Interviewer: What is the target, and where is its site?

Designer: It is a DUF960 domain-containing protein from Bacillus. The site spans strands and loops, mixing hydrophobic side chains with acidic ones. Every structure and outcome here is computed, and none is measured.

Interviewer: The target sequence is: MANELNISGVSPILLQHIKKWRLYRETDRDAIYTIELAAVYHSRTIVVLFKDVSAVTIRDMETLSDLSDGLLHIEMQPQGMYLVEEWEEQTFRFYCRQYEVTEVE

The starting nanobody is: EVQLVESGGGLVQPGRSLTLSCAASGSVTSFYYDGWYRQAPGKQRELVAAISRRSTKYADSVKGRFTISRDNAKNSIYLQMNSLRPEDTALYYCARLSFSSLFDLYWGQGTQVTVSS

Computed backbone of the complex, before any changes:
């Protein structure tokens, strides 16, 4: 992709608002799910694909749509999975095996 | 732009306390996130404590022992470290979120904390 973010695991990302939040499987032959998050950061749009997600918690649909100035935090856990959380409103929380960050525009 | 200077590190015995300070200079605008990180020799830098506009977070290994705080009037961030253990030995850095780039944290130069008998 055009930009690849070099996060040393724990840098927060400002989510000024969420443009898209999707949970889906790439194939119906397994239970491997992907979350696509598209969010605004400093007038720019980022897309994060979280691969092989598990233990997904969403506070509610209103919180996702109304989020203003949230913080996305991604942290590698001892077991080799990433813990992904939105910190200010606890909008969502899940684990994933891999993630990719892309800036669009 | 923003410069961060840590102080308060030193050599202490297990069970003692230290307070780390981080003085920020330059722009005093928005700071949605300030954090303390540490790095022991041969290990990756890890988050110790963070304070955002509405939240505080701590690494599991320091919960109940460390407290992060912020004094906006002095543009300073603090880490109160109680009940120090040898495994807390590390170079401690403060960091502040910048809005000038996508993942740009401003970093201090670090202050050494050594916990040893």
């Amino acid at each position: 992709m055009a930009n690849e973010l070099n996060i040393s695991g724990v840098s927060p990302i400002l989510l000024q608002h969420i443009k898209k939040w999707r949970l889906y499987r790439e194939t119906d032959r397994d239970a491997i799910y992907t979350i696509e998050l598209a969010a605004v950061y400093h007038s720019r749009t980022i897309v994060v694909l979280f691969k092989d997600v598990s233990a997904v918690t969403i506070r509610d649909m209103e919180t996702l749509s109304d989020l203003s100035d949230g913080l996305l935090h991604i942290e590698m856990q001892p077991q080799g999975m990433y813990l992904v959380e939105e910190w200010e409103e606890q909008t969502f929380r899940f684990y994933c095996r891999q993630y990719e960050v892309t800036e669009v525009e | 732009e923003v410069q961060l200077v840590e102080s308060g590190g030193g050599l202490v015995q297990p069970g003692r306390s230290l307070t780390l300070s981080c003085a920020a200079s330059g722009s005093v605008t928005s700071f949605y996130y300030d954090g303390w990180y540490r790095q022991a020799p041969g290990k990756q830098r890890e988050l110790v404590a963070a304070i955002s506009r509405r939240s505080t977070k701590y690494a599991d290994s320091v919960k109940g022992r460390f407290t992060i705080s912020r004094d906006n009037a002095k543009n300073s961030i603090y880490l109160q470290m109680n009940s120090l253990r040898p495994e807390d030995t590390a170079l401690y850095y403060c960091a502040r979120l910048s809005f000038s780039s996508l993942f740009d944290l401003y970093w201090g130069q670090g202050t050494q904390v050594t916990v040893s008998s």

Numbering runs sequentially along each chain, not by an antibody scheme. Each round alters the parent sequence, the best binder so far.

Binder Tyr32 touches target Leu14, and binder Tyr33 lies against target Pro12, Leu71 and Trp87. Could Tyr32Arg/Tyr33Arg give a tighter hold?

Designer: No, a far looser predicted hold, with no reliable placement on the target. Charged side chains in CDR1 probably suit this hydrophobic patch poorly.

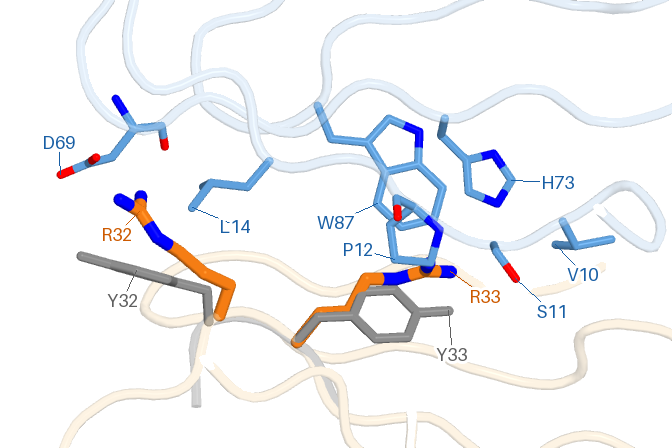
Tyr32Arg/Tyr33Arg overlaid on the parent pose near target Pro12, Leu14 and Trp87, with old side chains gray, new ones orange and target residues blue. Dashes in these pictures mark polar contacts in a single prediction; the discussion ignores those that don't recur across predictions.

Interviewer: Binder Arg53 forms a salt bridge with target Asp69, and binder Leu105 touches target Pro12. Suppose Arg53His/Leu105Trp is introduced. What happens?

Designer: Predicted binding weakens sharply, and the arrangement becomes uncertain. Mostly neutral histidine may forfeit the charge pair, or tryptophan may be too bulky.

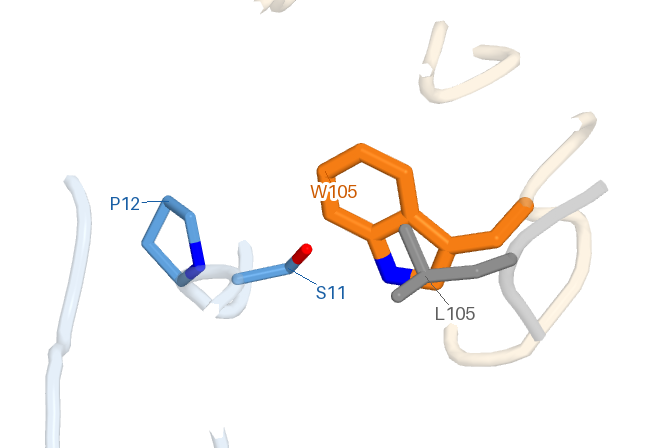
Leu105Trp beside target Ser11 and Pro12.

Interviewer: Binder Ser55 hydrogen-bonds to target Glu88, while binder Leu97 grazes target Pro12 and Leu71. Does Ser55Gly/Leu97Val hold any differently?

Designer: Yes, it is predicted to lose much of its hold, and it has no dependable position. Glycine may loosen CDR2, or valine may reach too little surface.

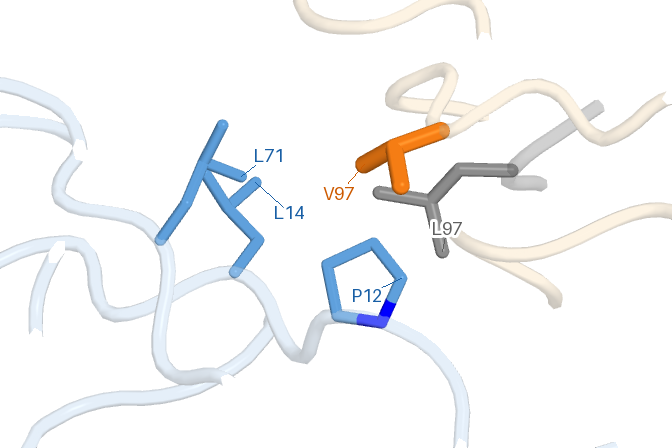
Leu97Val near target Pro12, Leu14 and Leu71.

Interviewer: Binder Leu102 rests on target Tyr41 and Ile46. Does Leu97Phe/Leu102Phe, which also replaces that grazing leucine, outperform the parent sequence?

Designer: No, it underperforms in the prediction, and its contacts are unclear. The rigid rings may fit less readily than leucines.

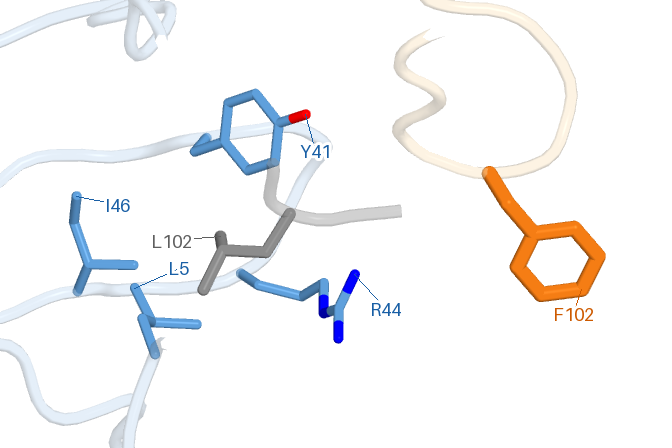
Leu102Phe overlaid on the parent pose near target Tyr41 and Ile46.

Interviewer: Binder Ser52 hydrogen-bonds to target Glu88, and the backbone of binder Ser101 to target Tyr41. Should Ser52Lys/Ser101Met bind worse?

Designer: Yes, far worse, as modelled, with no convincing complex. Although lysine complements glutamate's charge, position 52 may only have room for something small.

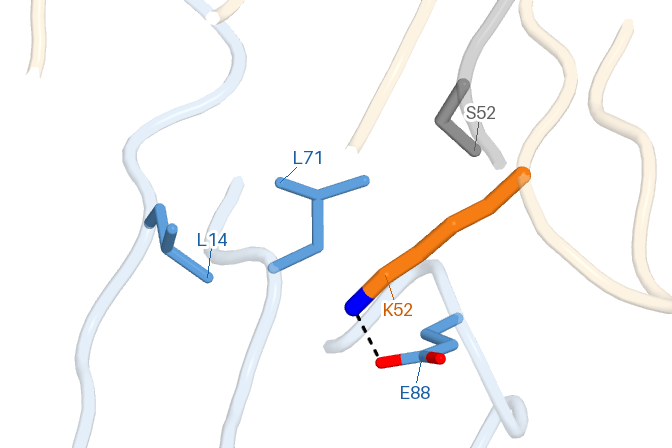
Ser52Lys near target Leu71 and Glu88.

Interviewer: Could Tyr33Asn/Ser101Lys tighten the hold? It replaces the ring on target Pro12, Leu71 and Trp87, and the serine bonded to target Tyr41.

Designer: No, the computed hold is much looser and the placement doubtful. Asparagine probably cannot cover the surface that tyrosine does, though the lysine may contribute.

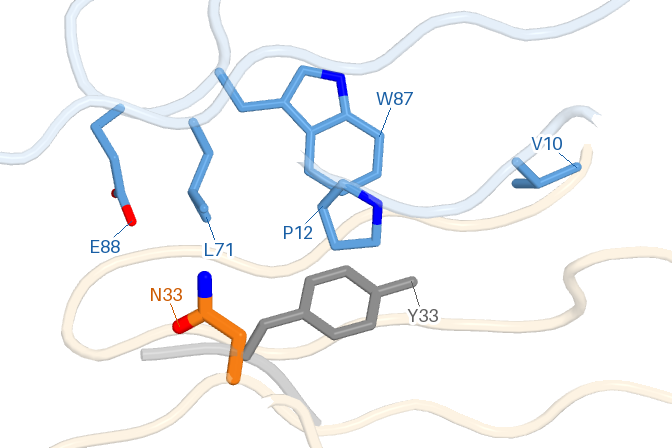
Tyr33Asn overlaid on the parent pose near target Pro12, Leu71 and Trp87.

Interviewer: Binder Lys57 lies against target Trp87, and binder Ser98 brushes target Tyr41. What would Lys57Tyr/Ser98Arg do?

Designer: Binding is expected to improve, so this becomes the parent sequence. Both new residues keep the old contacts, while binder Leu105 leaves target Pro12. The contacts do not explain the gain.

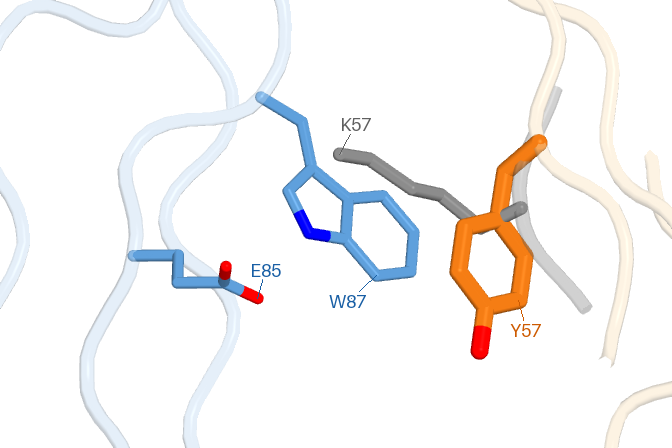
Lys57Tyr beside target Glu85 and Trp87.

Interviewer: Binder Tyr32 now touches target Leu14 and Asp69, and binder Leu105 meets target Val10 and Ser11. Does Tyr32His/Leu105Pro change the hold?

Designer: Yes, the predicted hold drops steeply, leaving no trustworthy contacts. Histidine offers less hydrophobic surface, and proline may distort CDR3.

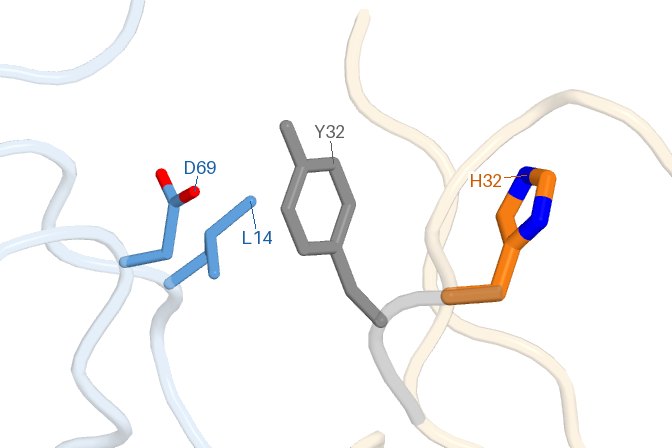
Tyr32His beside target Leu14 and Asp69.

Interviewer: Binder Arg54 touches target Glu88, bonds to it through backbone and pairs with target Glu89. Binder Tyr33 still covers its hydrophobic patch. Does Tyr33Ile/Arg54Lys outperform the parent sequence?

Designer: No, it is predicted to fall far short, without a settled position. Keeping hydrophobicity and charge seems insufficient when the shapes change.

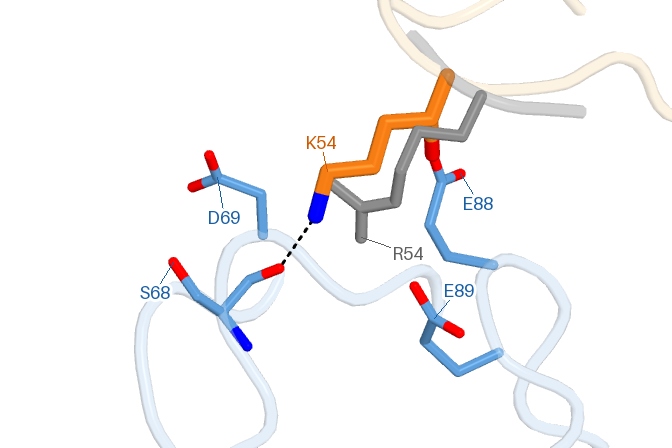
Arg54Lys near target Asp69, Glu88 and Glu89.

Interviewer: Binder Ser52 bonds to target Glu88, and binder Leu102 now touches target Ile13, Tyr41 and Glu103. Should Ser52Arg/Leu102Val bind worse?

Designer: Yes, predicted binding is far worse and the geometry unreliable. A long side chain may again crowd position 52, while valine shortens CDR3's reach.

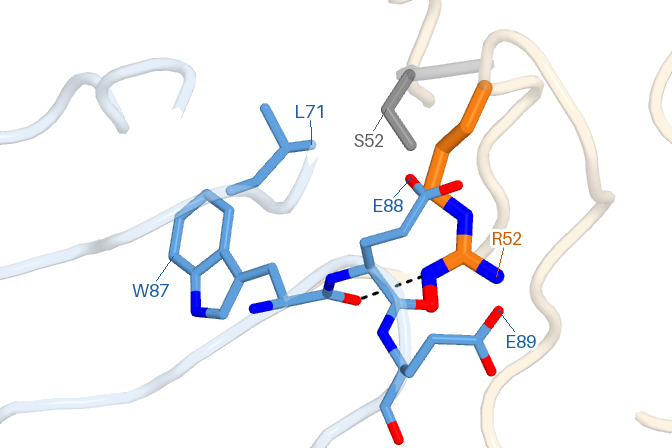
Ser52Arg near target Trp87 and Glu88.

Interviewer: Binder Phe99 touches target Leu14 and His42, with a backbone bond to target Tyr41. Binder Phe103 meets target Ile13 and Val101. Could Phe99Ser/Phe103Ile tighten the hold?

Designer: No, the modelled hold is looser. Serine only skims target Tyr41 and His42, while isoleucine meets target Leu5 and Ile13. Binder Tyr33 and Arg54 also lose packing against target Trp87 and Glu88, respectively. Removing both rings may sacrifice too much buried surface.

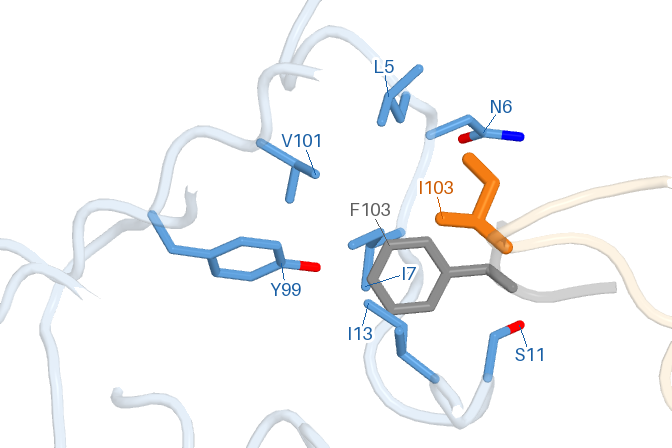
Phe103Ile near target Leu5, Ile13 and Val101.

Interviewer: Binder Ser55 bonds to the backbone of target Glu88, and binder Phe99 has the contacts just described. What happens with Ser55Arg/Phe99Ser?

Designer: Predicted binding improves, and this becomes the parent sequence. Both positions keep their hydrogen bonds as the binder shifts. Binder Arg53 settles against target Asp69, and binder Leu97 against target Pro12 and Leu14, while binder Tyr32 and Tyr37 leave target Asp69 and Val10, respectively. Arginine may suit the acidic loop, but neither replacement is tested alone.

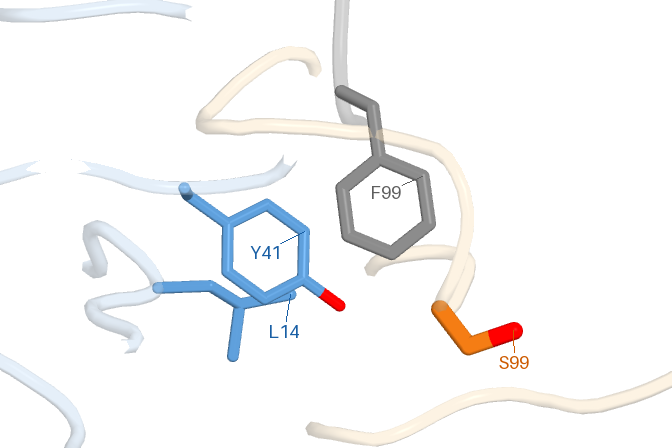
Phe99Ser near target Leu14 and Tyr41, with the old binder overlaid on the new pose.

Interviewer: Binder Leu102 now touches target Ile13, Tyr41, Arg44 and Ile46, and pairs backbones with target Leu14. Binder Phe103 touches target Val10 and Ile13. Does Leu102Tyr/Phe103Leu outperform that?

Designer: No, it is computed to underperform. Tyrosine keeps those contacts and adds others, including a hydrogen bond to target Glu103, while leucine meets target Leu5 and Ile13. The contacts give no clear reason for the decline.

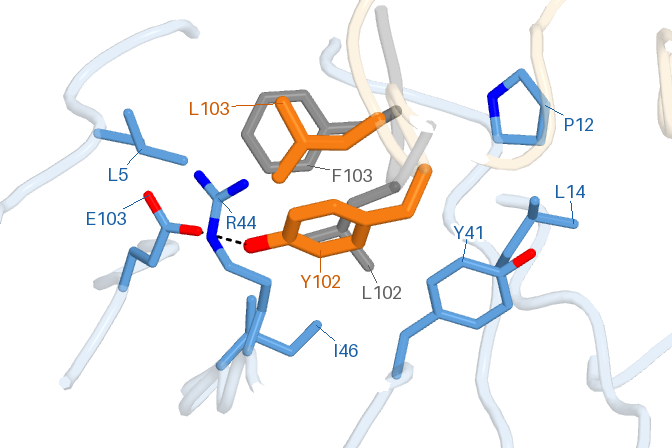
Leu102Tyr/Phe103Leu near target Leu5, Tyr41 and Glu103.

Interviewer: Binder Ser52 and Arg54 both bond to target Glu88, and the arginine also engages target Asp69 and Glu89. Should Ser52Tyr/Arg54Lys bind worse?

Designer: Yes, far worse in the prediction, with no credible placement. Crowding at position 52 is again plausible, though the lysine could share the blame.

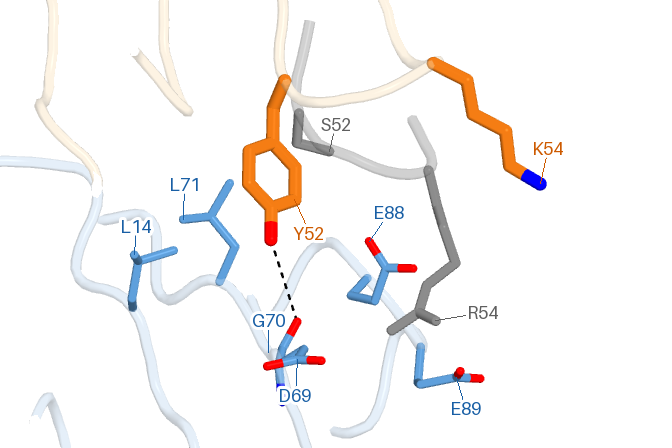
Ser52Tyr/Arg54Lys near target Asp69, Glu88 and Glu89.

Interviewer: Could Arg54Ser/Tyr57Lys tighten the hold? It replaces that same arginine and the tyrosine on target Trp87.

Designer: No, the predicted hold stays similar, so the parent sequence stands. Serine hydrogen-bonds to target Glu88, while lysine rests on target Trp87 and pairs with target Glu85. These bonds may offset the lost salt bridge.

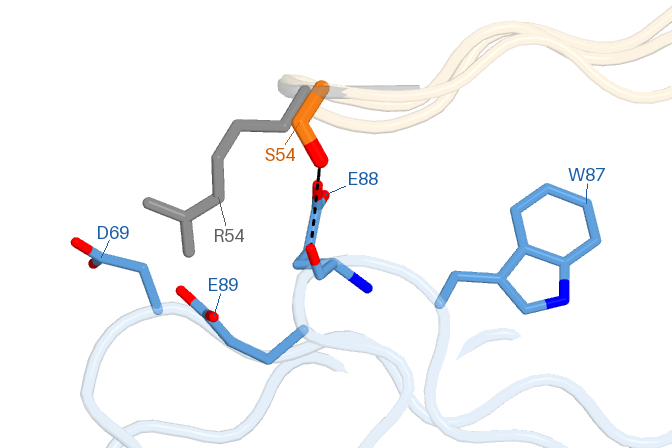
Arg54Ser near target Glu88 and Glu89.

Interviewer: Binder Phe103 lies on target Val10 and Ile13, and binder Leu105 on target Pro12. What would Phe103Trp/Leu105Ser do?

Designer: Binding is expected to weaken greatly. Tryptophan meets target Leu5 and Ile13, but serine scarcely reaches target Ser11. The binder shifts and, despite some new contacts, its Tyr33 leaves target Leu71 and its Ala50 leaves target Trp87. Disturbed hydrophobic packing is a likely cause.

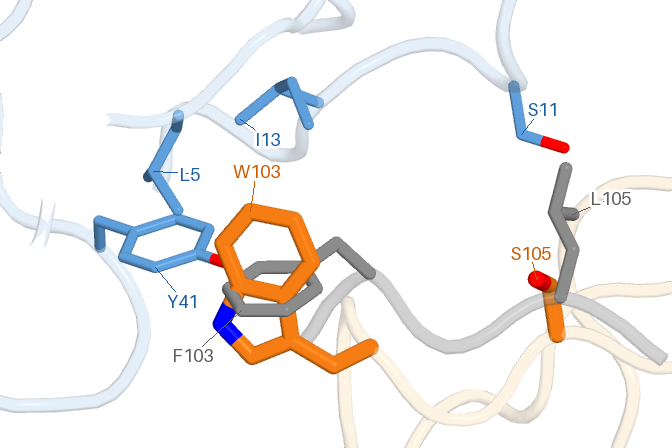
Phe103Trp/Leu105Ser near target Leu5, Ser11 and Ile13, with the old binder overlaid on the new pose.

Interviewer: Binder Tyr57 touches target Trp87, while binder Asp104 has no lasting contact. Does Tyr57Lys/Asp104Gly hold any differently?

Designer: Yes, it is predicted to hold better and becomes the parent sequence. Lysine still touches target Trp87 and glycine has no steady partner, so contacts do not explain it. Removing a negative charge might help against an acidic site, or glycine might relax CDR3.

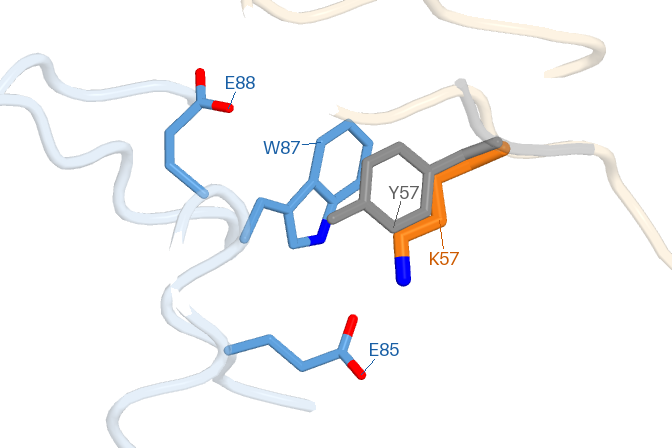
Tyr57Lys near target Glu85 and Trp87.

Interviewer: Binder Ala50 touches target Trp87, and binder Leu102 remains against target Ile13, Tyr41, Arg44 and Ile46. Does Ala50Met/Leu102Tyr outperform the parent sequence?

Designer: No, its modelled binding is far poorer. Both positions keep their contacts and tyrosine bonds to target Glu103, but binder Phe103 loses target Ile13. Extra bulk at either position may strain the fit.

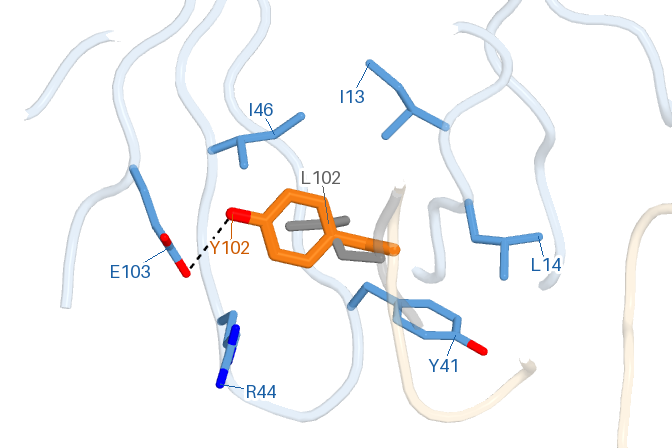
Leu102Tyr near target Ile13, Tyr41 and Glu103.

Interviewer: Binder Tyr33 covers target Pro12, Leu71, His73 and Trp87, and binder Leu97 touches target Pro12 and Leu14. Should Tyr33Gly/Leu97Phe bind worse?

Designer: Yes, far worse, as predicted. Glycine makes no stable contact, and phenylalanine keeps only target Pro12. The binder shifts, gaining some contacts, but its Leu102 loses target Arg44 and the backbone bond to target Leu14. Removing the tyrosine probably leaves a gap that phenylalanine cannot fill.

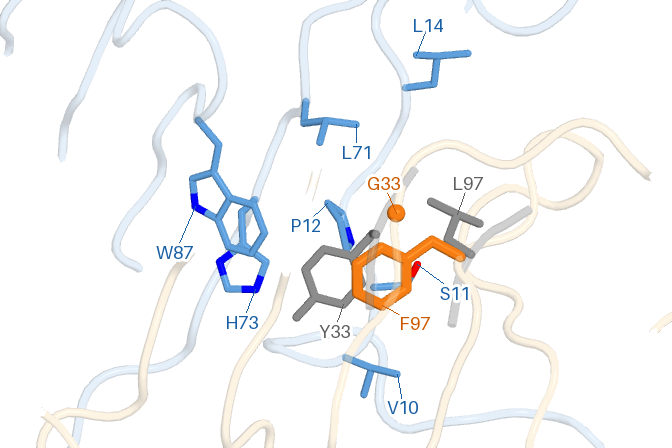
Tyr33Gly/Leu97Phe near target Pro12, Leu14, Leu71 and Trp87.

Interviewer: Which design ranks best overall?

Designer: The one carrying Ser55Arg/Ser98Arg/Phe99Ser/Asp104Gly, with lysine back at position 57. It is predicted to bind far better than the start, with a confidently modelled interface.

Its sequence is: EVQLVESGGGLVQPGRSLTLSCAASGSVTSFYYDGWYRQAPGKQRELVAAISRRRTKYADSVKGRFTISRDNAKNSIYLQMNSLRPEDTALYYCARLRSSSLFGLYWGQGTQVTVSS

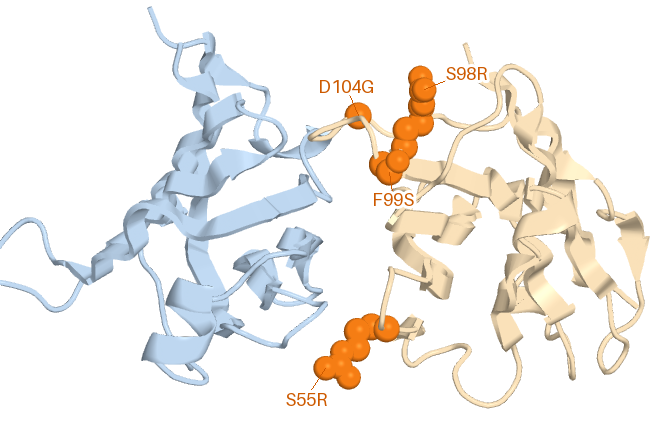
The final complex, with the target pale blue, the binder pale orange and side chains that differ from the start as orange spheres.

Interviewer: What does this target want from a binder?

Designer: The predictions favor hydrophobic packing beside a polar, positively charged CDR2. Binder Tyr32 and Tyr33 supply rings for the patch around target Pro12, Leu14, Leu71 and Trp87, supported by binder Leu47, Ala50 and Lys57. In CDR3, they favor leucines at 97, 102 and 105 and phenylalanine at 103, which extend the packing to target Leu5, Ile13, Tyr41 and Ile46.

Facing target Asp69, Glu88 and Glu89, they favor a small hydrogen-bonding serine at binder position 52 and arginines at 53 to 55. Positions 54, 57 and 99 allow alternatives in some combinations.

Because the replacements come in pairs, single-position lessons remain inferences. Still, the predictions argue against removing binder Tyr33, enlarging positions 50 or 52, or reshaping those CDR3 leucines and Phe103, even when a replacement adds contacts.